Client: The target is a DUF4258 domain-containing protein from a Candidatus Woesearchaeota archaeon, possibly just one domain of it, and the binder is a nanobody.

Target sequence: MEIIFTIHAELRLKRRKILPEEVMDAVKYPEKTIKKQGKYYYQKKLNRGMIEIVCEKTENSLNIITVYWL

Starting design: QVQLVESVGGLVQPGDSLRLSCAASGPLPRNPPMAWFRQVPGKEREFVSHIFFAGHIVYADSVEGRFTISRDSAKRTVYLQMNTLAPEDTAAYYCAAVKSSRYSFSAPSSYASWGQGTLVTVSS

Folding the sequences together gives this model.
């Protein structure tokens, strides 16, 4: 399963002060997963707050759409 | 045409340090996502480190704490500082640049431009 970033998602991560390795960890070891309307929502508690990662899942990839603080 | 040119590697002893550079030329954005990979003969290219467009950095577990990737945007050059080298670090090292705005940073298939490779040998 490949985790796919875009430059636009990267810029959102930087602006929101979320690290790519935190995204990697959250999609591999989420505390909560919600599937809604064809998208996956992974939630992970970090030491400085909780994040949610919105993804599209394909046969071989997990495409990062957005990430934000809850 | 993008070209990536790695510095000369070397033969070093266990515990030594070595710094590789990768100078980019051609039509690249100012801070392209770039990576270092390495390859032992008979094996697939192994991810080493990646520097994102926005400057964030990721390392393979096997090198974290020992290797440091960095970038000099003015020189269009990416570096790999390799400390505490061990025989298992012996490999051909390649720098690479991402081929599109969508990529998996640890997958060689995400990279369109590759350096020629430079051999680093750590004696046992």
């Amino acid at each position: 399963m490949e985790i796919i970033f875009t430059i636009h998602a990267e810029l959102r991560l930087k602006r929101r002060k979320i690290l790519p390795e935190e995204v990697m960890d959250a999609v591999k070891y989420p505390e909560k997963t919600i599937k809604k309307q064809g998208k996956y929502y992974y939630q992970k508690k970090l030491n400085r707050g909780m994040i949610e990662i919105v993804c599209e899942k394909t046969e071989n990839s997990l495409n990062i759409i957005t990430v934000y603080w809850l | 045409q993008v070209q990536l040119v790695e510095s000369v590697g070397g033969l070093v002893q266990p515990g030594d340090s070595l710094r590789l550079s990768c100078a980019a030329s051609g039509p690249l954005p100012r801070n392209p996502p770039m990576a270092w990979f390495r390859q032992v003969p008979g094996k697939e290219r192994e991810f080493v480190s990646h520097i994102f467009f926005a400057g964030h950095i990721v390392y393979a577990d096997s090198v974290e704490g020992r290797f440091t990737i960095s970038r000099d945007s003015a020189k269009r050059t990416v570096y790999l500082q390799m400390n505490t080298l061990a025989p298992e670090d012996t490999a051909a090292y390649y720098c690479a640049a991402v081929k599109s705005s969508r990529y998996s940073f640890s997958a060689p298939s995400s990279y369109a431009s590759w350096g020629q490779g430079t051999l680093v040998t750590v004696s046992s």

How does the starting design sit?

Consultant: All structures and binding effects here are predictions from computer-built interfaces, not measurements. Numbering is sequential along each chain.

The binder's CDR2 covers a helical region: Phe52 rests against target Glu10 and Pro20, Phe53 against Ile7 and Leu11, and His56 against Leu19 and Pro20. Binder Ala54 makes backbone hydrogen bonds to target Glu10 and Lys14.

CDR3 follows the target's first strand, with binder Ser101 and Tyr103 pairing backbone to backbone with target Ile7 and Phe5. Binder Arg102, Ser104 and Phe105 add side-chain contacts along the way.

Client: What happens with Phe53Pro, Arg102Asn and Ser104Gly together?

Consultant: They give a predicted loss. Originally, binder Phe53 covers target Ile7 and Leu11, Arg102 lies along Ile4 and Thr6 and hydrogen-bonds to Asn63, and Ser104 meets Glu2. The variant has no reliable placement. Proline constrains the backbone, asparagine shortens the reach and glycine adds flexibility, so any of them could contribute.

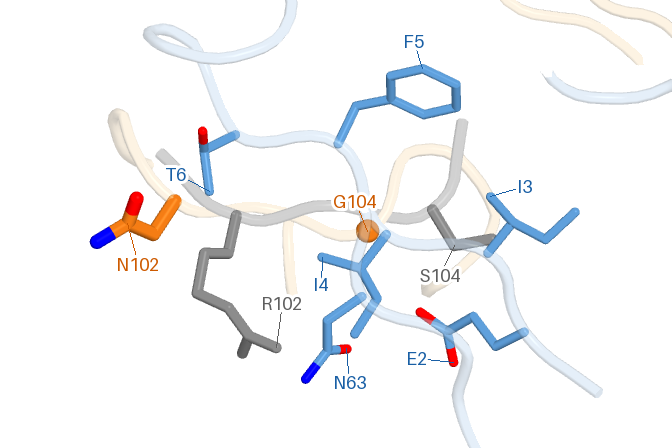
Arg102Asn and Ser104Gly near target Glu2 to Thr6 and Asn63, with old side chains gray, new ones orange and target residues blue. These views use one predicted model apiece and draw its polar contacts as dashes; the text follows the consensus of the predictions, so the two can differ.

Client: And Ser101Val with Ser104Lys?

Consultant: The predicted effect is negative. These CDR3 serines meet target Ile7 and Glu2, respectively, and without them the docking is uncertain. Lysine might seem a natural partner for Glu2, but any such attraction is not enough for this pair.

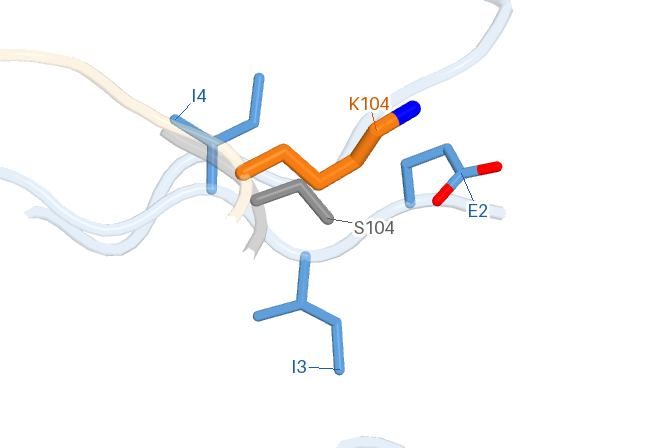
Ser104Lys with target Glu2, Ile3 and Ile4.

Client: What about Phe53Tyr alone?

Consultant: The prediction is essentially unchanged. Tyrosine keeps the contacts with target Ile7 and Leu11 and the backbone hydrogen bond to Glu10. Its hydroxyl seems tolerated but finds no partner, and the starting design stays.

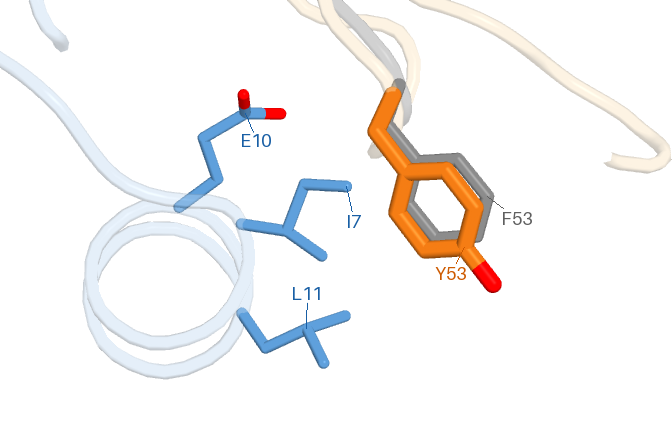
Phe53Tyr with target Ile7, Glu10 and Leu11.

Client: How does Ala107Leu in CDR3 fare?

Consultant: There is no clear predicted gain or loss, so it is not kept. Alanine only grazes target Glu2, while leucine settles against it. A greasy side chain probably has little to offer a charged one.

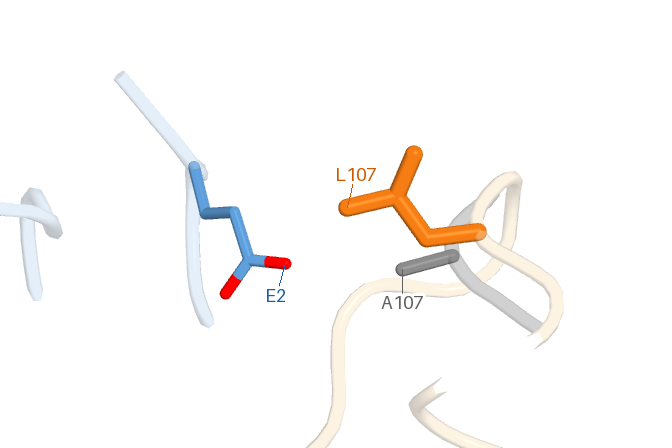
Ala107Leu beside target Glu2.

Client: Suppose Phe52Leu comes with Ser101Gly.

Consultant: That is a predicted loss. The pair removes the ring lying against target Glu10 and Pro20 and makes the backbone that pairs with Ile7 more flexible. Either could matter, but no dependable arrangement emerges to show which.

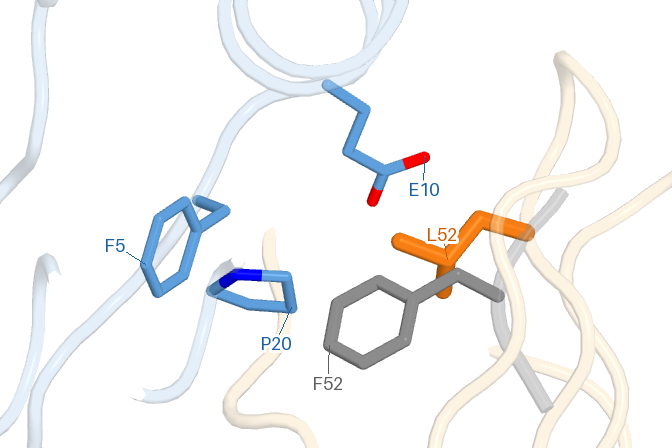
Phe52Leu with target Phe5, Glu10 and Pro20.

Client: What does His56Phe do?

Consultant: It brings a predicted gain and becomes the best design so far. Histidine touches target Leu19 and Pro20 and hydrogen-bonds to Glu21. Phenylalanine gives up that bond, keeps the other contacts and reaches Leu13 and Lys14, while binder Ala54 eases away from Lys14. Covering this largely nonpolar patch appears to be worth more than the hydrogen bond.

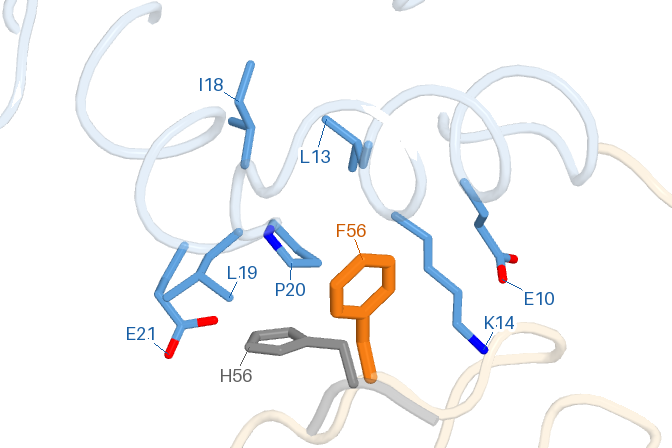
His56Phe among target Glu10, Leu13, Lys14 and Ile18 to Glu21.

Client: On that design, what about Phe52Arg, Phe53Val and Ser101Asn?

Consultant: The predicted loss is large, and the binder has no convincing position. The CDR2 rings against target Glu10, Pro20 and Ile7 disappear, and the residue pairing with Ile7 changes too. Arginine could in principle attract Glu10, but it is probably a poor stand-in for a ring against proline.

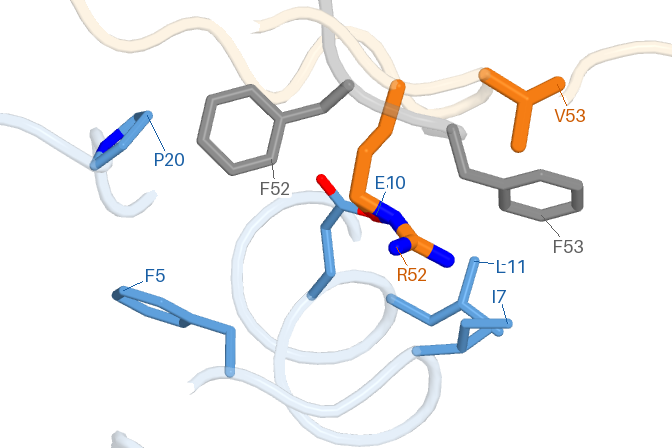
Phe52Arg and Phe53Val with target Phe5, Ile7, Glu10, Leu11 and Pro20.

Client: And Phe52Trp with Ala54Trp?

Consultant: The predicted effect is strongly negative. Binder Phe52 and Ala54 both sit against target Glu10, so tryptophans at both places may crowd the helix. That is only an inference, since the variant's docking is unresolved.

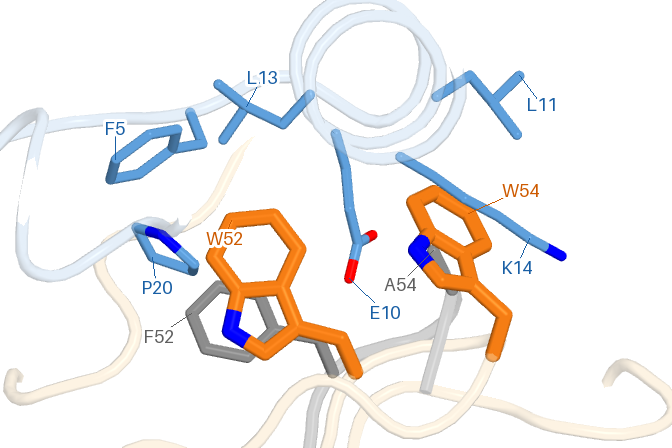
Phe52Trp and Ala54Trp with target Phe5, Glu10, Leu11, Leu13, Lys14 and Pro20.

Client: What about Phe52Ile by itself?

Consultant: This single substitution causes a large predicted loss and leaves no trustworthy binding arrangement. Isoleucine is hydrophobic too, so greasiness alone does not seem sufficient against target Glu10 and Pro20. The size and flat shape of phenylalanine probably matter, which also fits the variants with leucine, arginine and tryptophan there.

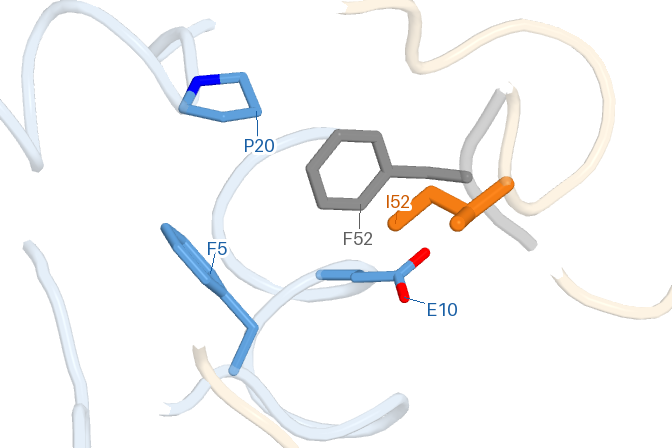
Phe52Ile, laid onto the earlier design's pose, with target Phe5, Glu10 and Pro20.

Client: How do Phe53Ile and Ser101His do together?

Consultant: They produce a predicted loss. Both original residues meet target Ile7, one by its ring and one by its backbone, and the new contacts cannot be assigned with confidence. Branching at position 53 or bulk at 101 could be responsible.

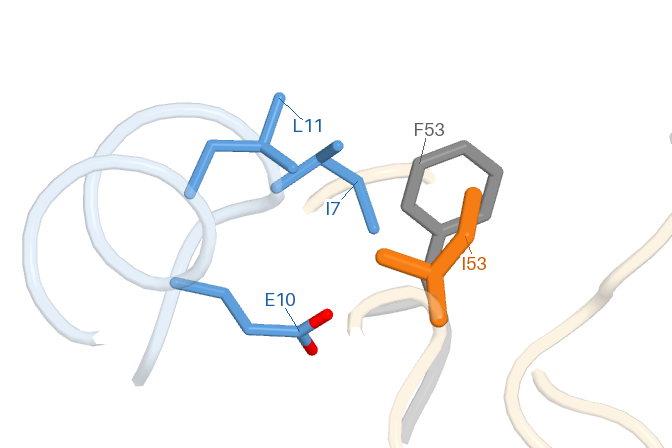
Phe53Ile with target Ile7, Glu10 and Leu11.

Client: What about Pro108Arg in CDR3?

Consultant: The predicted effect is neutral, and proline stays. Neither residue makes a lasting contact with the target, so the added charge apparently has nothing to work on.

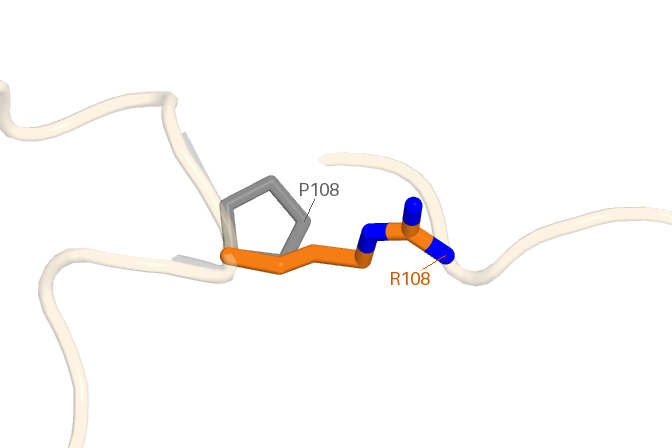
Pro108Arg, with no target residue close enough to be drawn.

Client: And Ile57Asp in CDR2?

Consultant: It makes little predicted difference and is not carried forward. Both side chains merely brush target Glu21, which may explain why a like charge is tolerated. Binder Ala54 regains its contact with target Lys14, without evident benefit.

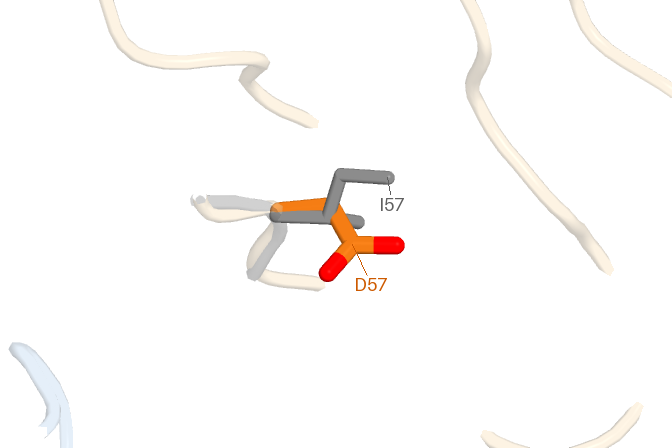
Ile57Asp, with no target residue near enough to appear.

Client: What comes of Phe53His with Ala107Ser?

Consultant: The predicted effect is positive, making this the best design so far. Binder His53 keeps the contact with target Ile7 and the backbone bond to Glu10, while Ser107 turns a glancing contact with Glu2 into a hydrogen bond. Binder Pro33, Ala54 and Tyr103 also close in on target Ile7, Lys14 and Glu10, respectively. A hydroxyl suits a carboxylate, and a smaller ring may let the loops settle, but the credit cannot be divided.

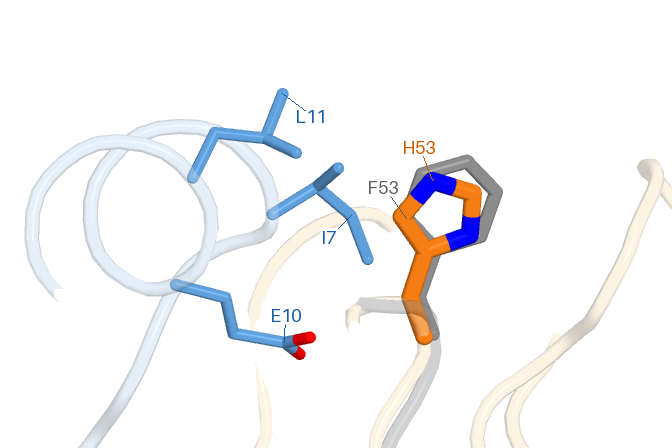
Phe53His with target Ile7, Glu10 and Leu11.

Client: From there, what does Tyr103Phe do?

Consultant: The prediction holds about level, and tyrosine stays. Phenylalanine loses the hydrogen bond and contact with target Glu10, but keeps both the backbone pairing and the side-chain contact with Phe5. The hydroxyl therefore looks dispensable.

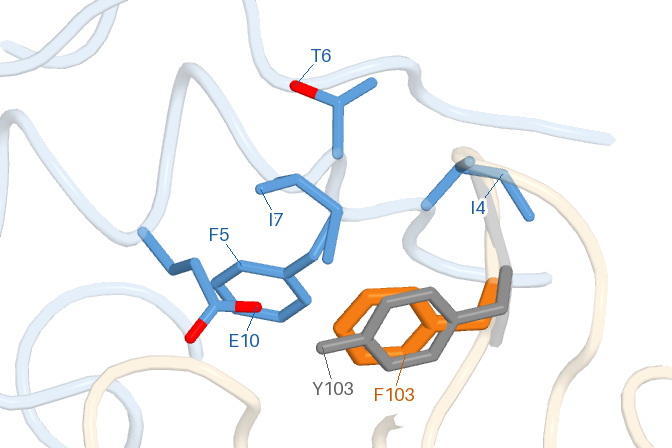
Tyr103Phe with target Ile4 to Ile7 and Glu10.

Client: What about Pro32Trp in CDR1?

Consultant: It yields a predicted gain and is the new best design so far. Proline has no consistent contact, whereas tryptophan reaches target Ile7. Binder Ser101 also draws against Ile7, though Tyr103 loses some contact with target Glu10. The broad ring probably helps bury the isoleucine's hydrophobic side chain.

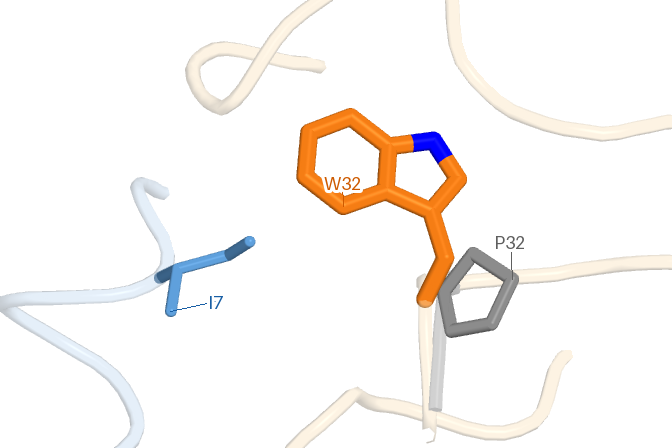
Pro32Trp beside target Ile7.

Client: And Tyr103Asn on that design?

Consultant: A large predicted loss follows. Asparagine keeps the backbone pairing with target Phe5, but loses the ring's contact with it and the hydrogen bond to Glu10. A new bond from binder Ser109 to target Glu2 does not compensate. Since phenylalanine is tolerated here, the missing ring is the likelier cause.

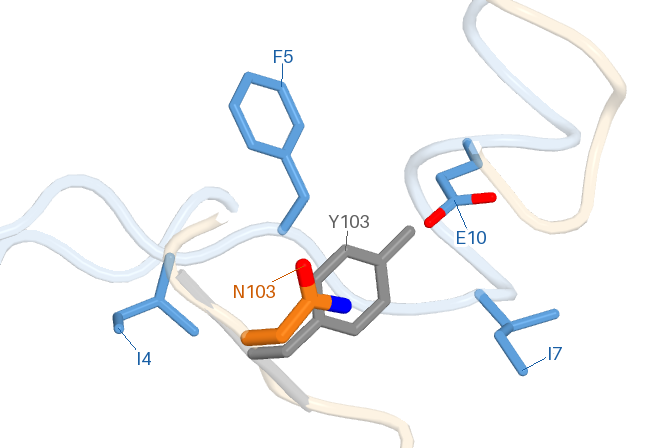
Tyr103Asn with target Ile4, Phe5, Ile7 and Glu10.

Client: How about Ala54Tyr, Ile57Thr and Ser101Asp?

Consultant: Together they give a predicted gain and become the best design so far. Binder Tyr54 extends alanine's contacts with target Glu10 and Lys14 to include Ile7 and Leu11, keeping the backbone bond to Glu10 but not the one to Lys14. Thr57 still only skims target Glu21, and Asp101 preserves serine's contacts with Ile7. Binder Phe56 now touches target Glu10, while Tyr103 loses its hydrogen bond there. Wider coverage of the helix is a plausible explanation, but no variant isolates the tyrosine.

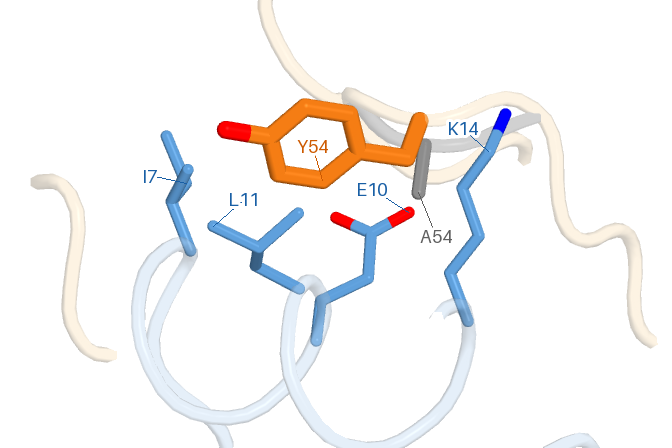
Ala54Tyr with target Ile7, Glu10, Leu11 and Lys14.

Client: What happens with Tyr54Arg, Val58Leu and Ser104Gly?

Consultant: The predicted effect is sharply negative. Binder Arg54 holds on to target Glu10 and Leu11 but loses Ile7 and Lys14, whose positive charge may repel it. Leu58 meets target Pro20 and Glu21 as valine does, and Gly104 reduces the Glu2 contact to a light touch along the strand. Binder framework Glu64 no longer sits close to the like-charged target Glu21, but that relief is evidently insufficient.

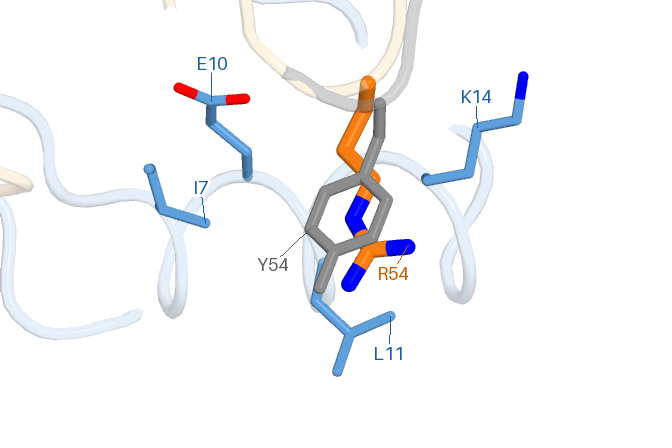
Tyr54Arg with target Ile7, Glu10, Leu11 and Lys14.

Client: And Tyr54His with Ser104Lys?

Consultant: The pair gives a large predicted loss, with no well-defined complex. Histidine may cover less of target Ile7, Glu10, Leu11 and Lys14 than tyrosine, and lysine may fit poorly where serine meets Glu2. Their effects cannot be separated.

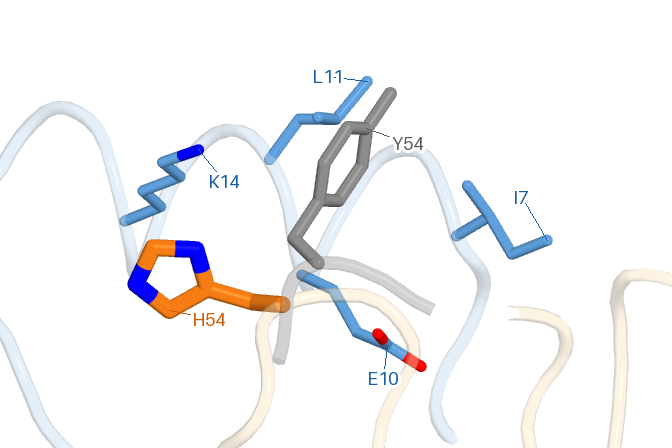
Tyr54His with target Ile7, Glu10, Leu11 and Lys14.

Client: Which design is best overall?

Consultant: It is the one carrying Pro32Trp, Phe53His, Ala54Tyr, His56Phe, Ile57Thr, Ser101Asp and Ala107Ser. Its predicted gain over the start is large, and its interface is modelled with confidence.

Final design: QVQLVESVGGLVQPGDSLRLSCAASGPLPRNWPMAWFRQVPGKEREFVSHIFHYGFTVYADSVEGRFTISRDSAKRTVYLQMNTLAPEDTAAYYCAAVKSDRYSFSSPSSYASWGQGTLVTVSS

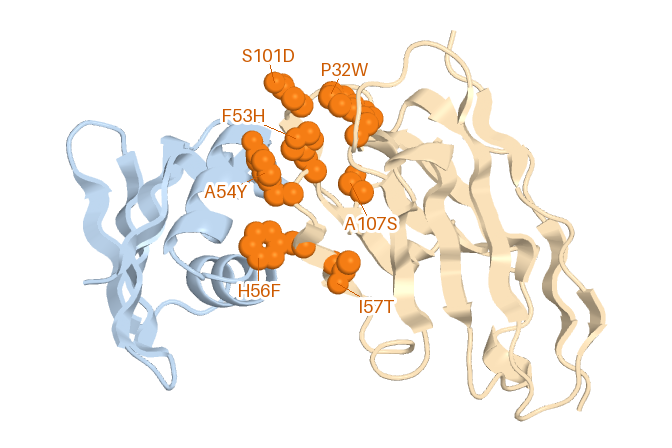
The whole final complex, with the target pale blue, the binder pale orange and side chains that differ from the start as orange spheres.

Client: So what does this target want from a binder?

Consultant: The predictions favor aromatic coverage of its helical face, joined to backbone pairing along its first strand. On the binder, that means Phe52 against target Phe5, Glu10 and Pro20, Phe56 over Leu13, Lys14, Leu19 and Pro20, and Trp32 against Ile7. Position 53 accepts phenylalanine, tyrosine or histidine. Tyr54 spans target Ile7 to Lys14, though its support comes from a combined change.

In CDR3, the favored design pairs backbone at 101, with serine or aspartate, and at 103, with tyrosine or phenylalanine. The ring at 103 appears important, although its contact with target Phe5 does not persist in the final model, and neither does Ser107's bond to Glu2. Binder Arg102 and Ser104 line the strand, while Phe105, which is never varied, meets target Phe5 and Met24. Positions 57 and 108 seem permissive.

The predictions argue most directly against isoleucine at 52 and asparagine at 103. More tentatively, because these appear only in combinations, they disfavor other replacements for Phe52, nonaromatic residues at 53, arginine or histidine at 54, and glycine or lysine at 104.